Interviewer: The target is the DUF429 domain-containing protein from Caldivirga.

Target sequence: MSEPAEAVKLGGVDLSVKRVSGVAEVNDGVLVSRLVESDDEVINELNDASVVAIDAPLSGVGKYRDVDRLMLKMGLKVMPANWRWMIKLSERAIRIKGRLEELGIRVIETHPWSVLHWLNMDLTQLSSKLGVRKLVINGGKDAYDAAVCALVALAYVMGKVRRVTANDGELYLISVED

Starting minibinder: NEYERIERILQYYVKKLNKLVDKIEKMDDEELMEKLAELIEEMKDALKNVDNGKLEEVLEKYYKKIKKLLQ

Designer: All structures and outcomes here come from computational prediction, with nothing measured in an assay.

Interviewer: The first candidate makes the binder replacements M33->E/K48->Y. M33 has no stable contact, while K48 rests on target W113, near the like charge of target K141. What happens?

Designer: The pair is expected to enhance affinity and becomes the parent, the design that replacements build on and are compared with. Binder Y48 packs against target K77, M79, H111 and W113, hydrogen bonding to H111 and the K77 backbone. Since E33 finds no lasting partner, the tyrosine is the likelier contributor, though it isn't isolated.

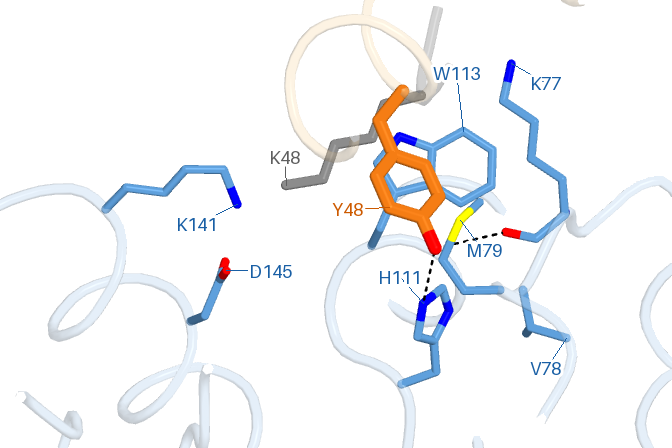
Binder K48->Y near target K77, M79, H111 and W113, with the old side chain gray, the new one orange and target residues blue. Only one of the repeated predictions is pictured each time, with dashes for its possible hydrogen bonds; the text follows the consensus of the predictions, so the two can differ.

Interviewer: What about Y3->W/A37->E/Y48->H? Y3 touches target L72 and K73, A37 touches target V17 and K18, and Y48 holds the site just described.

Designer: Predicted affinity is about unchanged, so the parent stays. W3 meets target R69 and K73. E37 hydrogen bonds to the target backbone at V17, K18 and R19, while H48 loses target M79 and H111. A gain and a loss may be cancelling.

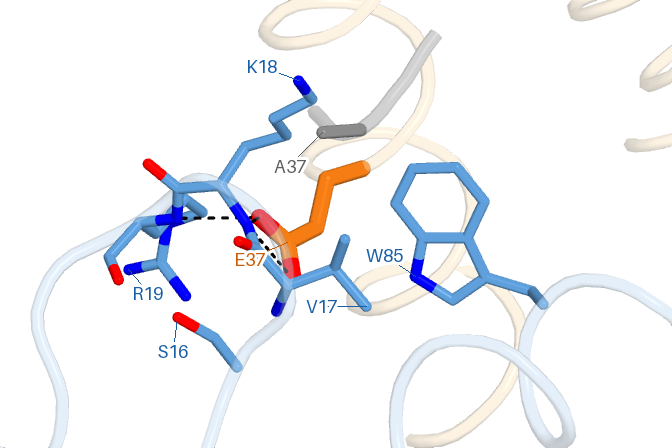
Binder A37->E beside target S16, V17, K18, R19 and W85.

Interviewer: In E7->A/E25->R/D45->V, each old residue forms salt bridges: E7 with target R69, E25 with target R84 and K88, and D45 with target K141. How does it fare?

Designer: It is expected to reduce affinity and is dropped. A7 still touches target Y64, R25 meets target W85 but brings positive charge near K88, and V45 only grazes K141. Losing acidic partners for these basic residues plausibly explains it.

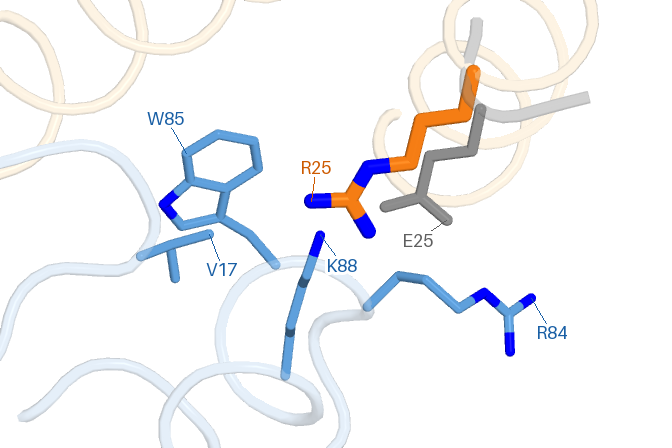
Binder E25->R with target R84, W85 and K88.

Interviewer: And E7->F/L10->S? Besides its salt bridge, E7 hydrogen bonds to target Y64, and L10 lies against target P80.

Designer: A large reduction in affinity is expected, so neither is kept. F7 lies on target Y64 and R69 but cannot pair with the charge, and little S10 scarcely reaches target P80 and W83. The binder's first helix probably suffers from losing charge pairing and nonpolar packing together.

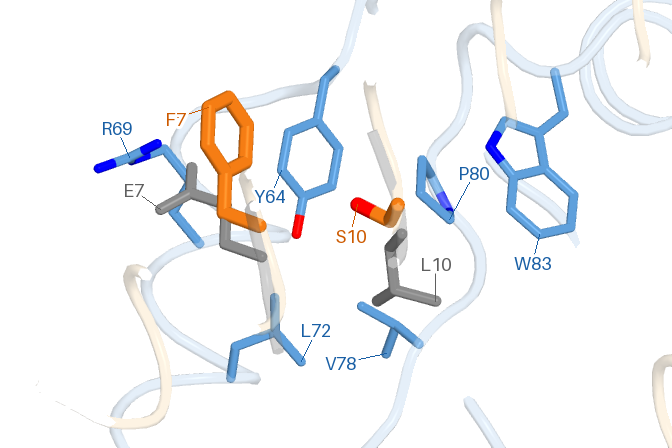
Binder E7->F/L10->S among target Y64, R69, P80 and W83.

Interviewer: Next is I40->L/D45->W/N52->D. I40 sits on target V17 and W85, D45 pairs with target K141, and N52 hydrogen bonds to target K77.

Designer: This is expected to reduce affinity sharply, and the parent stands. The complex has no reliable predicted arrangement, so contacts can't explain the result or single out a replacement.

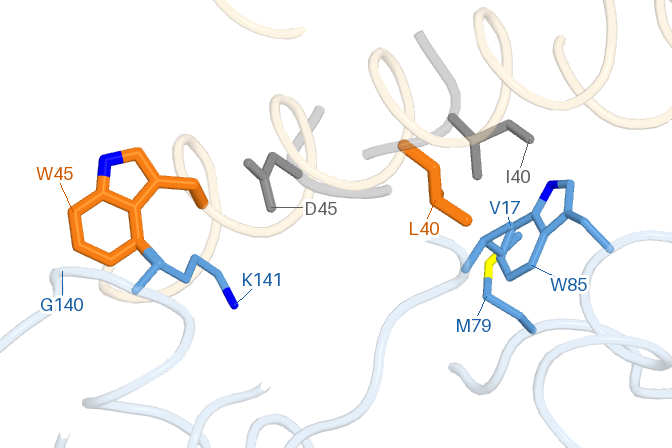
Binder I40->L/D45->W near target V17, W85 and K141.

Interviewer: How about L17->F/A37->V/E41->I? L17 contacts target W83 and W85. A37 and E41 both touch target V17 and K18, with E41 near the like charge of target D142.

Designer: Expected affinity stays about level, and the candidate isn't adopted. Each new side chain packs against the same partners as before, suggesting these sites accept more hydrophobic bulk without rewarding it.

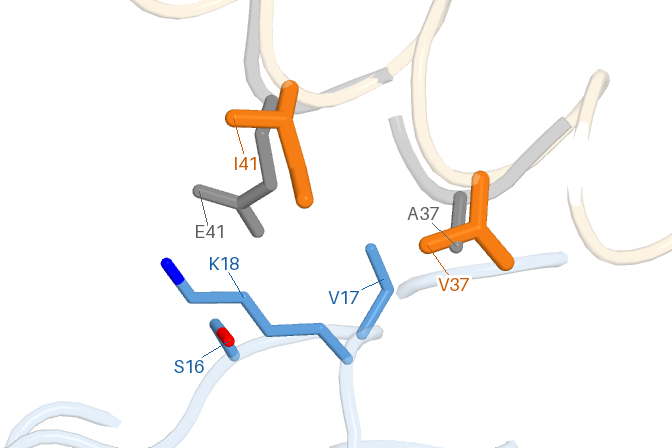
Binder A37->V/E41->I beside target S16, V17 and K18.

Interviewer: Consider E7->K/Y13->K/L17->W. E7 engages target Y64 and R69, Y13 brushes target W83, and L17 rests on target W83 and W85.

Designer: Together they are expected to reduce affinity, so the parent remains. W17 keeps both tryptophans and K13 has no stable contact. K7 still packs in place but puts a positive charge beside R69, making repulsion a reasonable suspect.

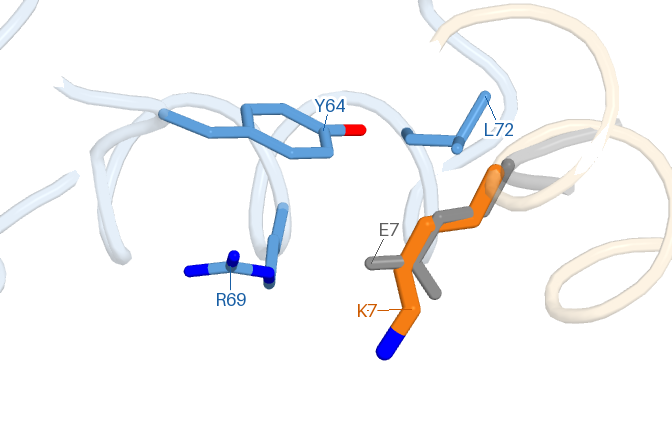
Binder E7->K with target Y64, R69 and L72.

Interviewer: What of E7->V/V14->W/Y48->F? E7 pairs with target R69, V14 lies on target N82 and W83, and Y48 bonds to target H111 and K77.

Designer: Reduced affinity is expected, and nothing carries forward. V7 hardly reaches the target, and F48 keeps much of its packing but neither hydrogen bond. W14 bonds to the target N82 backbone, while binder Q11 and N18 lose their bonds to that residue, perhaps through crowding. Any of the three could contribute.

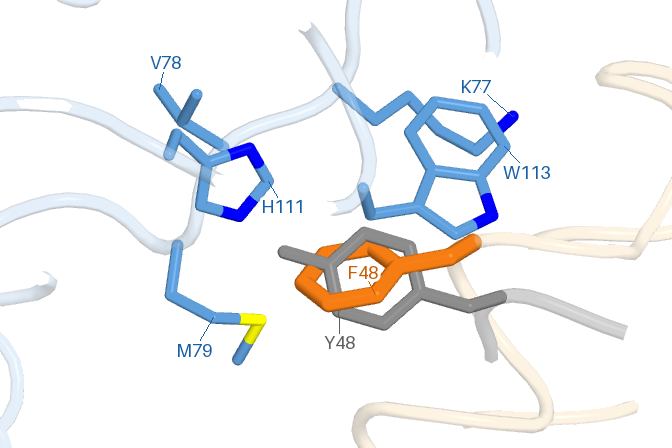
Binder Y48->F among target K77, M79, H111 and W113.

Interviewer: Then comes L17->F/E25->L/E34->K. L17 touches target W83 and W85, E25 pairs with target R84 and K88, and E34 with target R19.

Designer: Little change in affinity is predicted, leaving the parent in place. F17 keeps both tryptophans, while L25 and K34 have no lasting contacts. The lost salt bridges appear dispensable, at least in this combination.

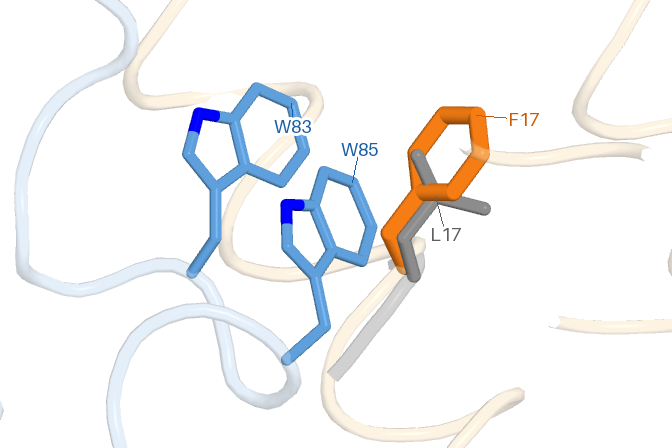
Binder L17->F beside target W83 and W85.

Interviewer: And V14->F/I40->K, where V14 contacts target N82 and W83, and I40 contacts target V17 and W85?

Designer: That candidate is expected to reduce affinity greatly and is set aside. F14 retains only W83 and K40 only W85, and binder Y48 and V50 lose some contact with target K77. A bulky ring and a charge probably fit poorly where compact, branched side chains meet the tryptophans.

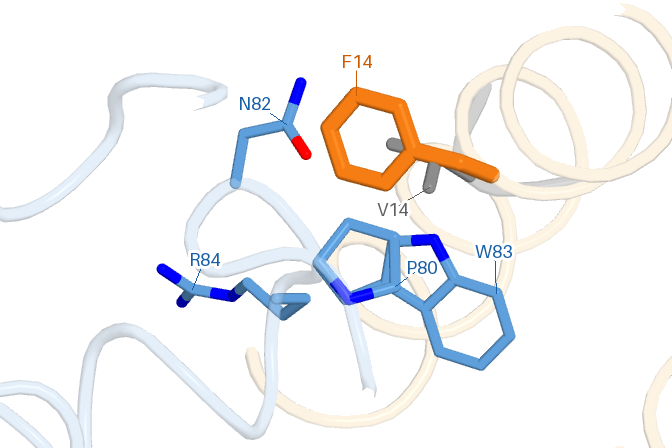
Binder V14->F near target P80, N82, W83 and R84.

Interviewer: Take E33->D/A37->L/E41->R. E33 has no regular partner, while A37 and E41 lie against target V17 and K18.

Designer: Affinity is expected to hold roughly steady, so the parent is retained. L37 touches target K18, D33 skims it, and R41 sits near the like charge of target R19. The packing lost on V17 seems to matter little here.

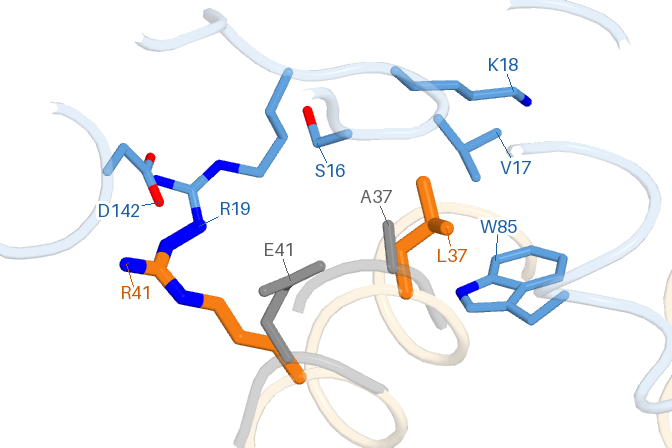
Binder A37->L/E41->R with target V17, K18, R19 and D142.

Interviewer: What follows from E25->K/A37->V/Y48->F? E25 pairs with target R84 and K88, A37 touches target V17 and K18, and Y48 bonds to target H111 and K77.

Designer: The expected reduction in affinity is large, and the candidate is discarded. K25 faces the like charge of K88, V37 meets target K18 and W85, and F48 keeps only packing on target H111 and W113. Since leucine at 25 and valine at 37 appear in neutral candidates, repulsion and the missing hydroxyl are likelier causes.

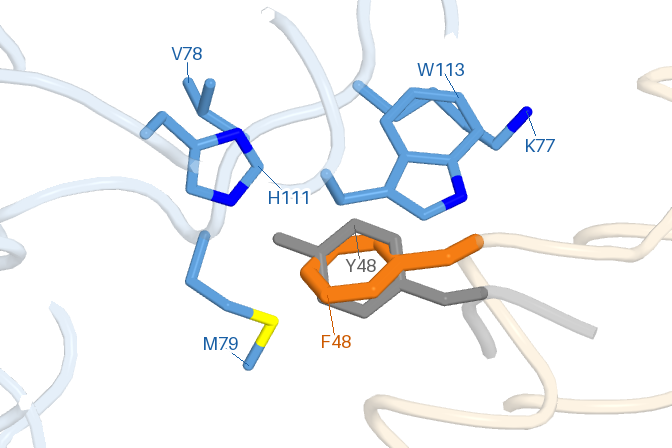
Binder Y48->F beside target K77, M79, H111 and W113.

Interviewer: How does Y13->H/Y48->F compare? Y13 only grazes target W83, whereas Y48 packs against target K77, M79, H111 and W113.

Designer: It is expected to reduce affinity, so both tyrosines stay. H13 has no stable contact. F48 bonds to K77 through its backbone and reaches target H117, but loses M79 and the hydrogen bond to H111. This again implicates the hydroxyl, though position 13 may contribute.

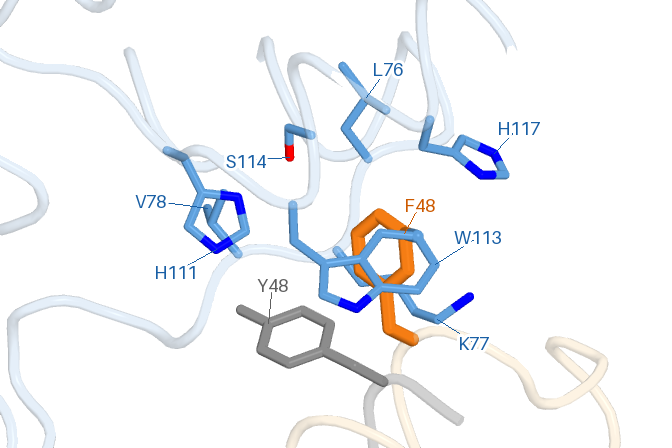
Binder Y48->F near target K77, H111, W113 and H117.

Interviewer: Now I6->M/L10->Y/D45->L. I6 rests on target L72, L10 on target P80, and D45 pairs with target K141.

Designer: The prediction is reduced affinity, with no change of parent. M6 keeps L72, Y10 spans L72 and P80, and L45 touches K141 without a salt bridge. Binder L47 also loses a backbone bond to target K77. The added packing apparently fails to repay the lost polar interactions.

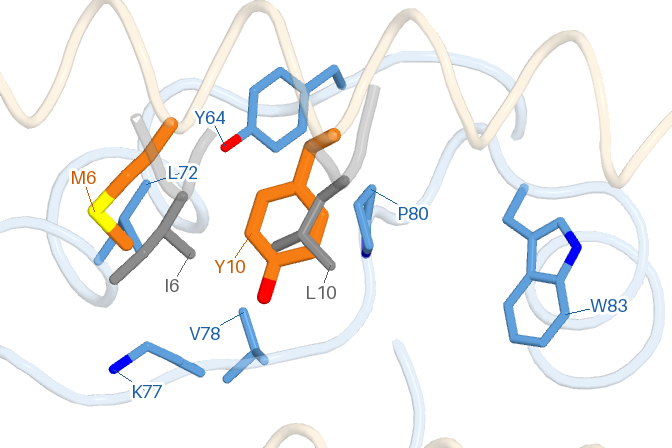
Binder I6->M/L10->Y among target Y64, L72 and P80.

Interviewer: What about N18->D/V21->T/E42->Q? N18 bonds to the target backbone at N82 and R84, V21 touches target R84 and W85, and E42 has no steady partner.

Designer: These are expected to enhance affinity, and all three enter the parent. D18 keeps the R84 backbone bond, T21 keeps W85, and Q42 stays unengaged. Elsewhere, binder E38 gains a salt bridge to target R19. Aspartate may suit the positive R84, but the contacts don't clearly explain the gain.

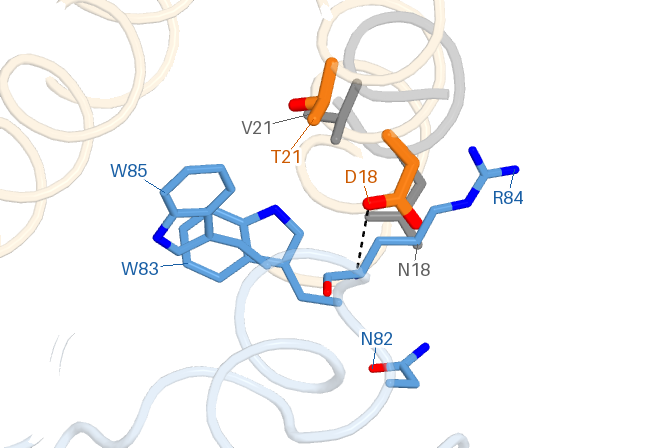
Binder N18->D/V21->T with target N82, W83, R84 and W85.

Interviewer: And T21->I/A37->E/E41->K? In this parent, T21 touches target W85, A37 touches target K18, R19 and W85, and E41 pairs with R19 but lies near target D142.

Designer: Enhanced affinity is expected, making this the new parent. I21 covers target W83 and W85. E37 again hydrogen bonds to the target backbone at V17, K18 and R19, where amide groups can cradle a carboxylate. K41 bonds to target S16 and pairs with D142, despite nearby R19. All three may help, and none is isolated.

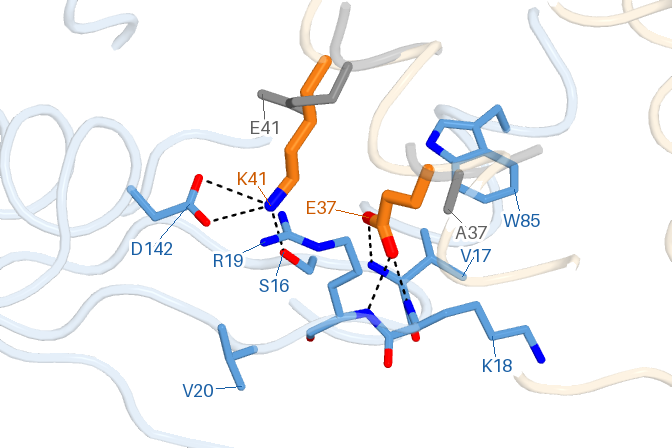
Binder A37->E/E41->K beside target S16, V17, K18, R19 and D142.

Interviewer: Next, L10->W/E34->Y/Y48->I. L10 now just brushes target V78 and P80, E34 skims target R19, and Y48 still packs by target H111 and bonds to it.

Designer: The combination is expected to reduce affinity and isn't kept. W10 settles on target M79 and P80, and Y34 on R19, but I48 holds only target W113. Losing the tyrosine's ring and hydroxyl probably outweighs the new packing.

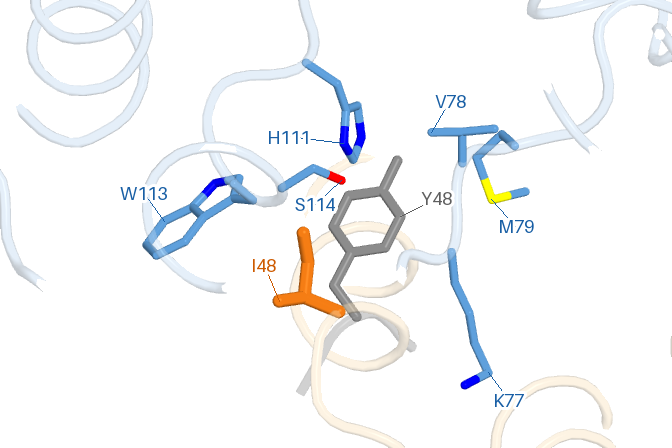
Binder Y48->I among target K77, M79, H111 and W113.

Interviewer: How about Y3->W/V50->A? Y3 lies on target L72 and K73, and the V50 backbone bonds to target K77.

Designer: No appreciable shift in affinity is expected, so the parent stays. W3 adds contact with target R69 to no evident benefit. A50 preserves the backbone bond, which presumably doesn't need valine's side chain.

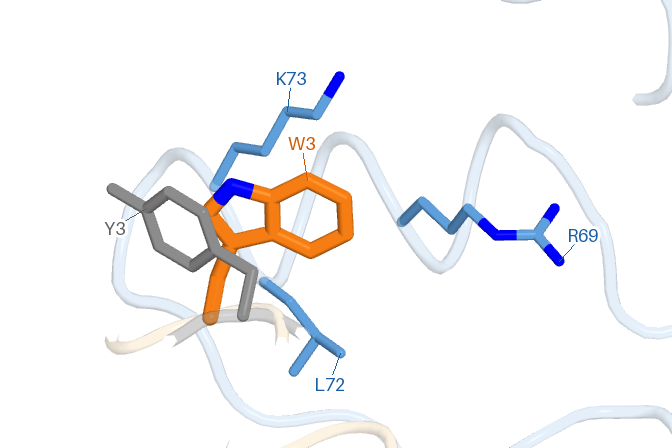
Binder Y3->W with target R69, L72 and K73.

Interviewer: Which design comes out best overall?

Designer: The one carrying N18->D/V21->I/M33->E/A37->E/E41->K/E42->Q/K48->Y, which is expected to enhance affinity greatly over the start.

Its sequence: NEYERIERILQYYVKKLDKLIDKIEKMDDEELEEKLEELIKQMKDALYNVDNGKLEEVLEKYYKKIKKLLQ

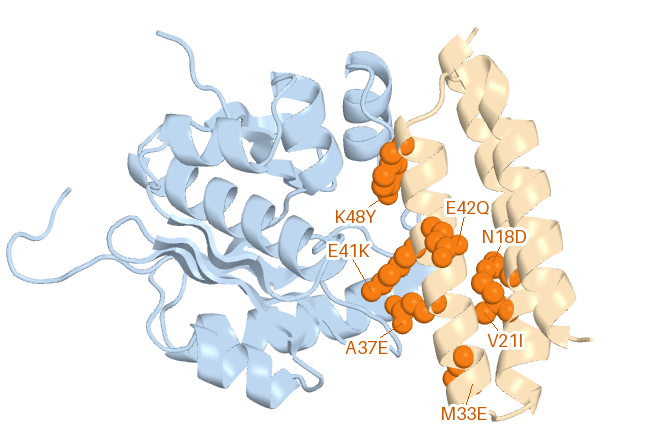
The whole final complex, with the target pale blue, the binder pale orange and side chains that differ from the start as orange spheres.

Interviewer: So what does this target want from a binder?

Designer: On the binder's second helix, the predictions favor tyrosine at 48, its ring against target K77, M79 and W113, with a hydrogen bond to target H111. They also favor glutamate at 37 for the target backbone from V17 to R19, together with lysine at 41 for target S16 and D142.

Around target W83 and W85, they favor branched hydrophobic side chains: binder V14, I21 and I40. Acidic binder residues complement the target's basic ones, with E7 at R69, D18 and D22 at R84, and E38 at R19. Binder positions 3, 17 and 50 appear more forgiving.

The predictions disfavor candidates with phenylalanine or isoleucine at 48, large aromatics at 14 or positive charge at 25, and those that replace binder E7, L10, Y13, I40 or D45. Because every candidate combines replacements, each of these preferences is an inference.